Interviewer: The target is a YopX domain-containing protein from the Parcubacteria group, and the binder is a nanobody.

Target sequence: MSSMIYEDQEKNRTFILVWDGINFTGKPIDLLVEANGQRNLVGKINSKEELEQGREFDYQGQKIFVQHKKVFLFIKELFLSVDGTKISGRSL

Starting nanobody: QVQLVESGGGSVQAGGSLRLSCAASGSLSDSTAVGWYRQAPGKQRELVAAIVGGSITDYADFVKGRFTISRDNAKNTVYLQMNSLKPEDTAVYYCKAVIYDRRTGIIKDDYWGQGTQVTVSS

Predicted complex (target, then binder):
């Protein structure tokens, strides 16, 4: 299992994208959120193609957008935003 | 933490050449990729050229054959040689360094320079 962590310091919570396998070929591909010691599912992403196209979730009245997008060459970003504001990720 | 400083911008006549430099404050590793971007007034920032390691390169279609990206690891510097410049190449040029996971290609960190102006007169 691999993960990318996005710390939303303004709202004191952490988004977590979790996947299995190289290049998102394994399952699950899940977006989670952790706050106050509890971890909740924001949404599931059905395939790497869906993640590459981008997925938007409604969570507590907010728009959470996630996309695995090309930057240049083989370099890619696991982008996440909340209501249009990017939250920088880091891998564990 | 990496700081990037672009230099080598300026004004030239159409058909001229410029060499841009992107100097990094720390060592550029095998897991560091560098891209040159440009932004003209009223336009979106766009990729010009990128390099990974010493020799893996990519170029935008609009600059292929005129620009060459290269990397000198001993000097922690990436260069953009720009030949046969056109007025359409007028823009602020930025370098971006990314540190990525070698297994997946996913960006861990990125850093931007402050930009250098290139102006090409007709």
């Amino acid at each position: 299992m691999s993960s990318m962590i996005y710390e939303d310091q303004e709202k004191n919570r952490t988004f977590i994208l979790v996947w299995d396998g190289i290049n998102f070929t394994g399952k699950p591909i899940d977006l989670l959120v952790e706050a106050n010691g509890q971890r909740n599912l924001v949404g599931k992403i059905n395939s790497k193609e869906e993640l590459e196209q981008g997925r938007e979730f409604d969570y507590q009245g907010q728009k959470i957008f996630v996309q695995h997008k090309k930057v240049f060459l083989f370099i890619k970003e696991l982008f996440l935003s909340v209501d249009g504001t990017k939250i920088s990720g880091r891998s564990l | 933490q990496v700081q990037l400083v672009e230099s080598g911008g300026g004004s030239v006549q159409a058909g001229g050449s410029l060499r841009l430099s992107c100097a990094a404050s720390g060592s550029l590793s095998d897991s560091t990729a560098v891209g040159w971007y440009r932004q003209a007034p009223g336009k979106q920032r766009e990729l010009v050229a990128a390099i990974v390691g010493g020799s893996i390169t990519d170029y935008a279609d609009f600059v292929k054959g005129r620009f060459t990206i290269s990397r000198d690891n001993a000097k922690n510097t990436v260069y953009l040689q720009m030949n046969s410049l056109k007025p359409e190449d007028t823009a602020v040029y930025y370098c971006k360094a990314v540190i990525y996971d070698r297994r997946t290609g996913i960006i861990k960190d990125d850093y931007w320079g402050q930009g250098t102006q290139v102006t090409v007169s007709s």

Where do they meet?

Designer: Mainly at the target's hydrophobic stretch from Val71 to Ile75 and the strand that follows, numbering each chain sequentially rather than by an antibody scheme. All structures and binding effects here are a model's predictions, presumably reasonable but unmeasured.

Interviewer: The binder's Ala33 touches target Phe72 and Ile75, and its Tyr100 touches Phe74 and Ile75. Would Ala33Val with Tyr100Leu help or hurt?

Designer: It is predicted to hurt, and no reliable pose emerges. Valine may crowd Phe72, or leucine may cover less than the ring does, but the effects can't be separated.

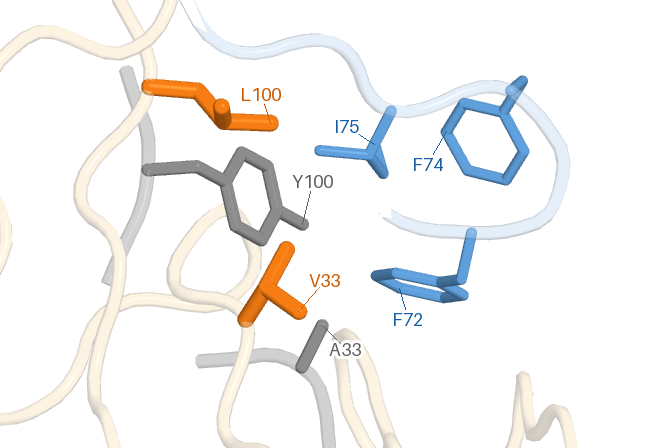
Ala33Val and Tyr100Leu, with old side chains gray, new ones orange, and target Phe72, Phe74 and Ile75 blue. Throughout, dashed lines are the polar contacts of just the one model drawn; the text goes by what most predictions agree on, which may be fewer bonds.

Interviewer: Ala50 rests against target Phe72, Ile51 has no steady contact, and Lys108 grazes target Gly89 and Ser91. I can only afford improvements. Does Ala50Glu with Ile51Lys and Lys108Ile qualify?

Designer: It doesn't; predicted binding falls sharply. The pose is uncertain, but burying a charge against Phe72 is a plausible cost, and Lys51 may disturb the nanobody's fold.

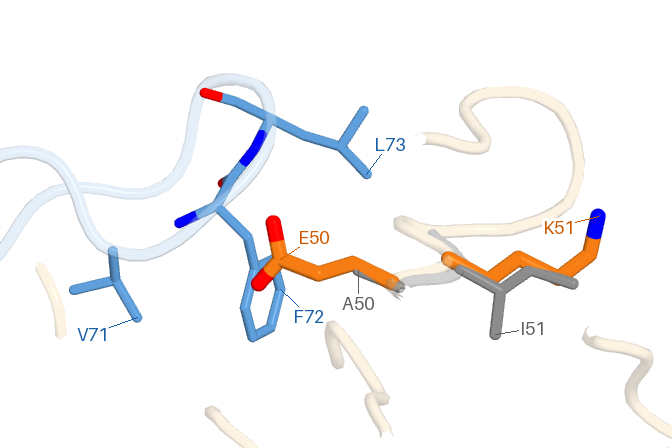
Ala50Glu and Ile51Lys, laid onto the earlier pose beside target Val71, Phe72 and Leu73.

Interviewer: Take Ala33Pro, Gly35Ile and Ile56Phe. Ala33 meets target Phe72 and Ile75, Gly35 brushes Phe72, and Ile56 meets Leu73. Might this mutant bind more poorly?

Designer: Yes, poorer binding is expected, with no dependable placement. Target Phe72 may need the room that small residues at binder positions 33 and 35 leave.

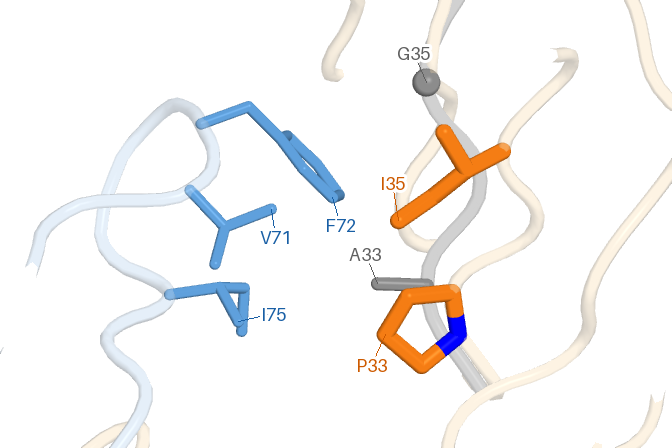
Ala33Pro and Gly35Ile beside target Val71, Phe72 and Ile75.

Interviewer: Asp110, in CDR3, sits near the target's similarly charged Glu77. Is Asp110Glu a stronger binder than the current lead?

Designer: Yes, it is predicted stronger and becomes the current lead. Glu110 remains near Glu77, but its extra reach apparently allows a salt bridge with target Lys86 and a hydrogen bond to Ser88. Binder Lys108 also gains packing and a backbone hydrogen bond with target Ser91.

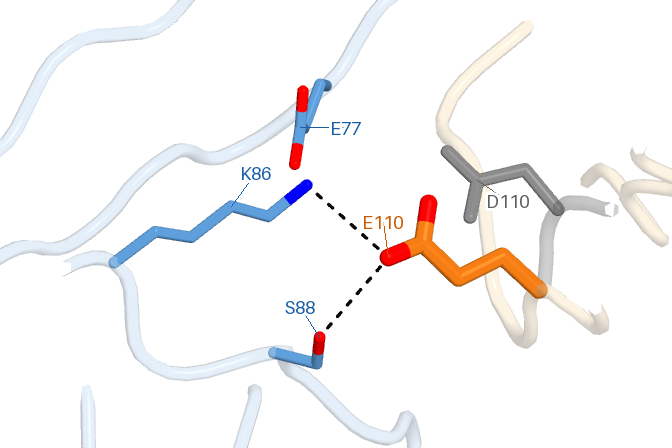
Asp110Glu among target Glu77, Lys86 and Ser88.

Interviewer: Asp58 touches target Leu73, Ile106 touches Phe24 and Leu78, and Lys108 pairs with Ser91. Should Asp58Glu, Ile106Leu and Lys108Leu together keep, gain or lose binding?

Designer: A large gain is predicted, and all three carry forward. Glu58 adds contact with target Phe72 and a hydrogen bond to Leu73's backbone. Leu106 lies against target Met4, Trp19, Glu77 and Leu78, while Leu108 keeps the Ser91 contacts. Longer reach and better hydrophobic fit may both contribute.

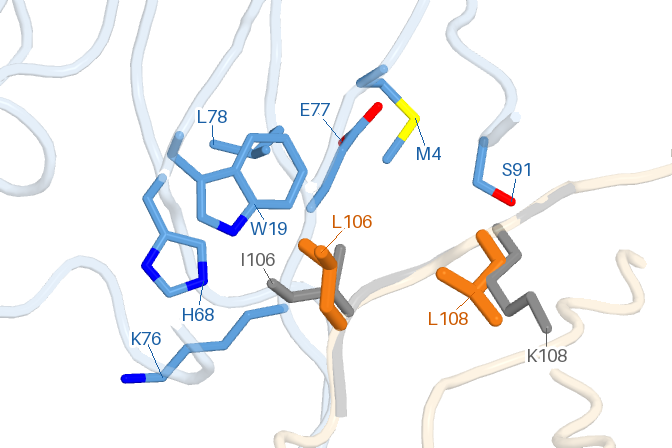
Ile106Leu and Lys108Leu with target Met4, Trp19, Glu77, Leu78 and Ser91.

Interviewer: Leu106 now occupies that patch, Thr104 touches target Ile22, and Gly35 brushes Phe72. Would Gly35Glu, Thr104Ile and Leu106Trp help or hurt?

Designer: They hurt badly in the prediction, leaving no convincing pose. Tryptophan may overfill the patch, or glutamate may bring charge too near Phe72.

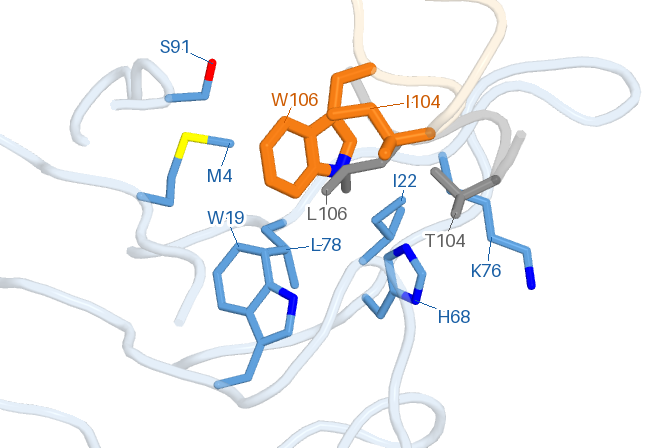
Leu106Trp and Thr104Ile near target Met4, Trp19, Ile22 and Leu78.

Interviewer: Leu108 touches target Ser91, and their backbones share a hydrogen bond. Does Leu108Pro earn a place in my budget?

Designer: No, computed binding drops steeply. The pose is unresolved, but proline lacks an amide hydrogen and restricts the backbone, so it probably disrupts that pairing.

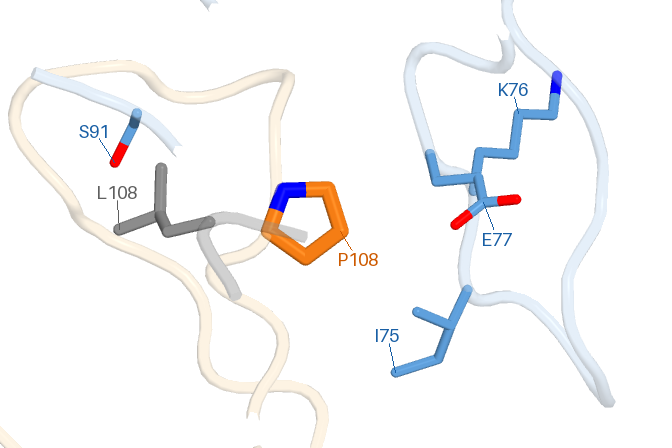
Leu108Pro with target Ile75, Lys76, Glu77 and Ser91.

Interviewer: Arg103 grazes target Ile22. Gly105 and Ile107 both hydrogen-bond to target Lys76, backbone to backbone, and Ile107 also contacts Val71 and Ile75 through Glu77. Might Arg103Glu, Gly105Met and Ile107Tyr weaken binding?

Designer: Yes, much poorer binding is expected. Both backbone bonds survive, Met105 meets target Phe74, and Glu103 has no steady partner. Tyr107 hydrogen-bonds to target Gly89's backbone but packs only against Glu77. Elsewhere, contacts are traded, with Glu58 losing its packing against target Phe72 and Leu108 against Ser91. Added bulk may shift the binder's seating.

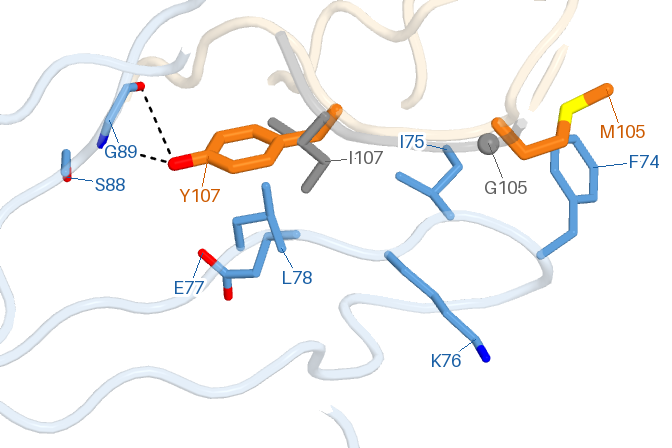
Ile107Tyr and Gly105Met near target Phe74, Lys76, Glu77 and Gly89.

Interviewer: Gly105 offers only that backbone bond. Is Gly105Phe alone stronger than the current lead?

Designer: No, it is modelled as weaker. Phe105 keeps the bond and touches target Phe74, and the binder gains contacts with Phe72 and Lys70, though Ile107 loses its packing against Lys76. The contacts don't readily explain the decline; glycine's flexibility may matter.

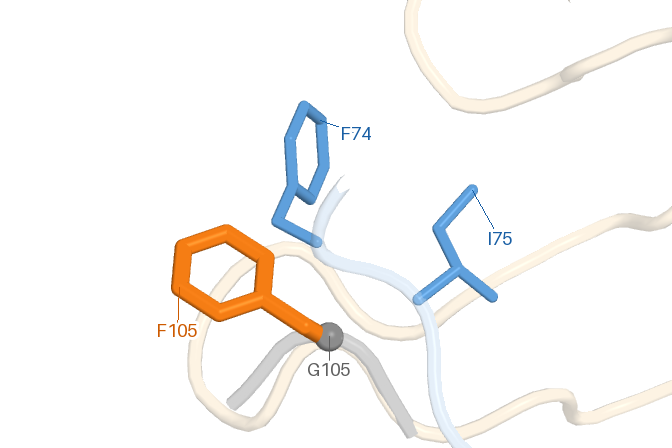
Gly105Phe beside target Phe74 and Ile75.

Interviewer: Ile107 lies against target Val71 and Ile75 through Glu77. Is Ile107Trp expected to keep, gain or lose binding?

Designer: It is expected to lose a great deal, with no trustworthy pose. The indole is probably too large where the two backbones run so close.

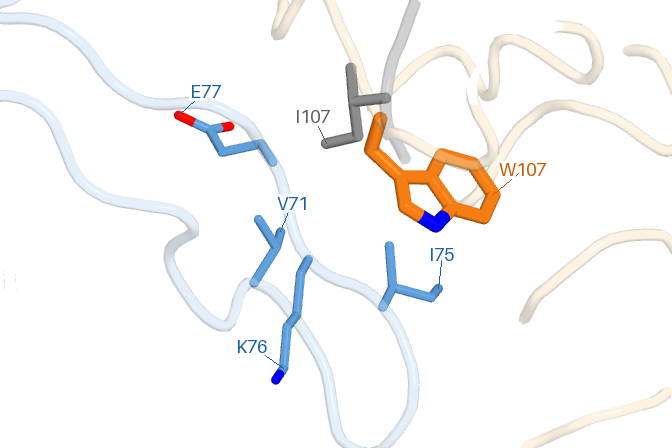
Ile107Trp with target Val71, Ile75, Lys76 and Glu77.

Interviewer: Val52 touches target Leu73 and Phe74, Tyr100 covers Phe74 and Ile75, and Glu110 engages Lys86 and Ser88. Would Val52Met, Tyr100Leu and Glu110Asn help or hurt?

Designer: They are predicted to hurt greatly, and the binder has no settled position. Asparagine cannot form the salt bridge, and the other mutations may spoil the fit around Phe74.

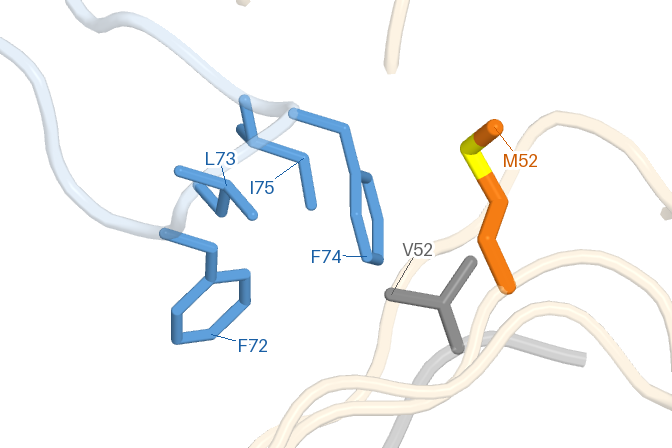
Val52Met beside target Phe72, Leu73, Phe74 and Ile75.

Interviewer: Glu58 engages target Phe72 and Leu73, and Leu108 pairs with Ser91. Do the reversions Glu58Asp and Leu108Lys qualify as an improvement?

Designer: They don't; predicted binding goes down. Asp58 keeps only the Leu73 packing, while Lys108 retains the Ser91 contacts. That points toward Glu58's reach, although the pair changes together.

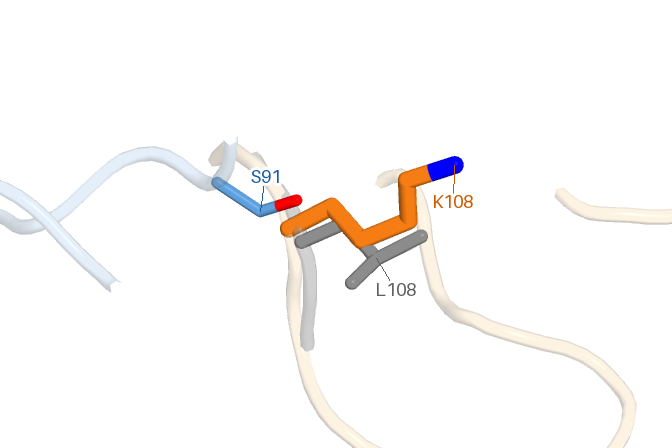
Leu108Lys beside target Ser91.

Interviewer: Ile56 touches target Leu73, and Ile107 lies against Val71 and the Lys76 strand. Might Ile56Trp with Ile107Ala bind more poorly?

Designer: No, it is expected to bind better, and it becomes the current lead. Trp56 only skims Leu73, while Ala107 keeps just the Lys76 backbone bond and Glu77 contact. Binder Tyr37 and Val98 now meet target Phe72, and Glu58 forms a salt bridge with Lys70. Alanine may ease the fit, but those gains also appear with Gly105Phe, so they aren't a full explanation, and neither mutation can take sole credit.

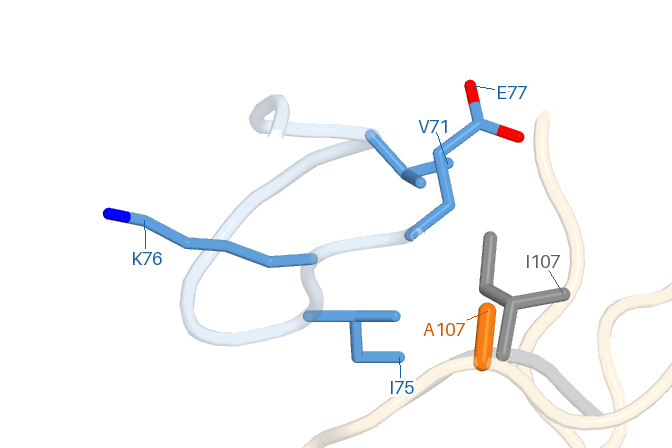
Ile107Ala with target Val71, Ile75, Lys76 and Glu77.

Interviewer: Leu106 rests on target Trp19, Glu77 and Leu78. Is Leu106Tyr stronger than the current lead?

Designer: No, it is predicted to be far weaker. Tyr106 touches target Trp19, Ile29, His68 and Leu78 and hydrogen-bonds to His68, and its neighbours gain contacts too. However, Glu110 loses its bridge to target Lys86, and Ala107 comes off Glu77. The larger ring seemingly displaces CDR3, costing more than it adds.

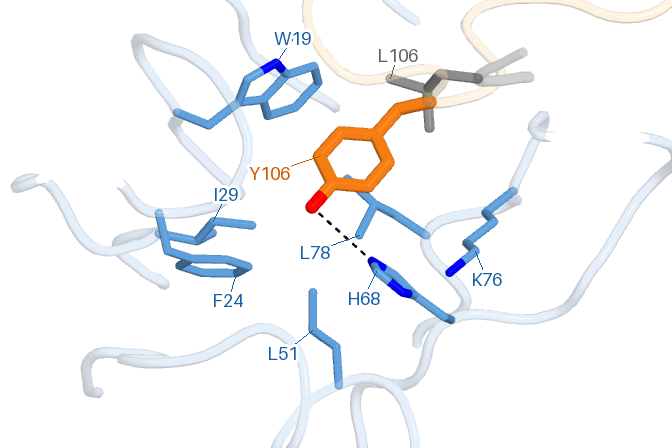
Leu106Tyr among target Trp19, Ile29, His68 and Leu78.

Interviewer: Tyr100 covers target Phe74 and Ile75. Should Tyr100Gly keep, gain or lose binding?

Designer: A heavy loss is predicted, without a clear pose. Removing the ring presumably uncovers those hydrophobic residues and loosens the loop.

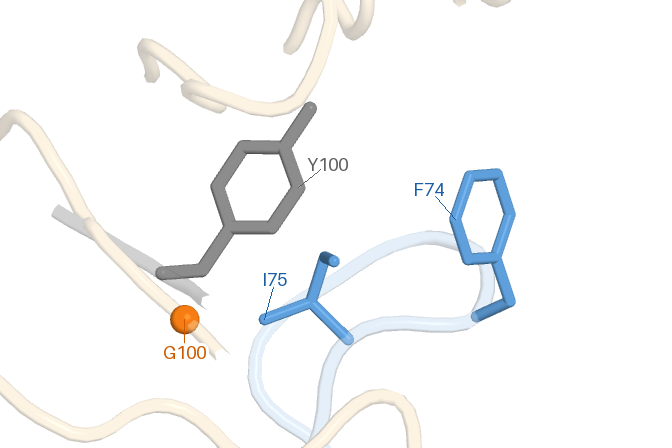
Tyr100Gly beside target Phe74 and Ile75.

Interviewer: Ala33 touches target Phe72, and Lys96 sits near another positive charge, target Lys86. Would Ala33Phe with Lys96Phe help or hurt?

Designer: They hurt severely in the prediction. Phe96 removes the repulsion but finds no steady partner. Phe33 reaches target Val71, Phe72 and Ile75, yet binder Tyr37 and Val98 lose Phe72, and Glu58 loses its salt bridge. The ring at 33 probably pushes Phe72 from its seat.

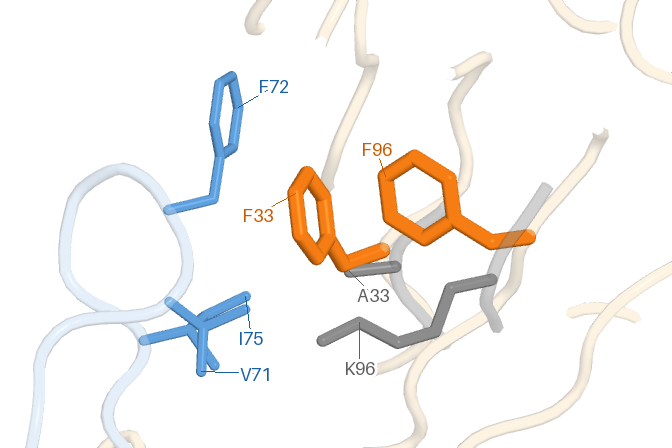
Ala33Phe and Lys96Phe with target Val71, Phe72 and Ile75.

Interviewer: Which design comes out best overall?

Designer: The one carrying Ile56Trp, Asp58Glu, Ile106Leu, Ile107Ala, Lys108Leu and Asp110Glu. It is predicted to bind far better than the start, with a confidently modelled interface.

Its sequence: QVQLVESGGGSVQAGGSLRLSCAASGSLSDSTAVGWYRQAPGKQRELVAAIVGGSWTEYADFVKGRFTISRDNAKNTVYLQMNSLKPEDTAVYYCKAVIYDRRTGLALDEYWGQGTQVTVSS

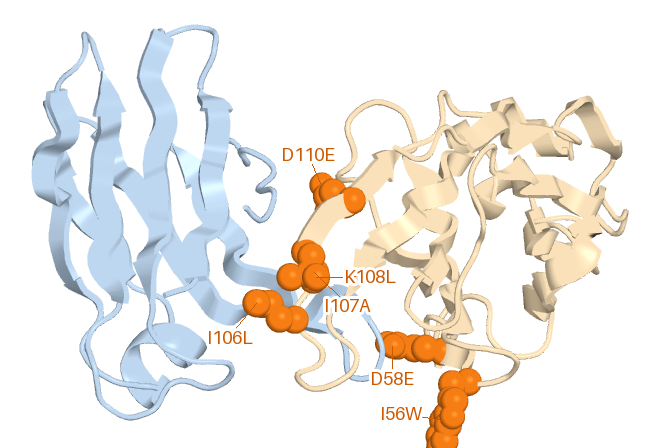
The final complex, with the target pale blue, the binder pale orange and side chains that differ from the start as orange spheres.

Interviewer: What does this target want from a binder?

Designer: The predictions favor a hydrophobic cradle for target Phe72, built from binder Tyr37, Leu47 and Val98, with small residues at 33, 35 and 50. Binder Val52 and the aromatic Tyr100 cover target Leu73 through Ile75.

In CDR3, they favor backbone pairing from Gly105 and Ala107 to target Lys76 and from Leu108 to Ser91, with leucine at 106 against Trp19 and Leu78. Glutamates at binder positions 58 and 110 reach target Lys70 and Lys86.

They disfavor charge or bulk inside the cradle, aromatic rings at 105 through 107, proline at 108 and removal of the Tyr100 ring. Extra contacts appear to count for little when they unseat the existing ones.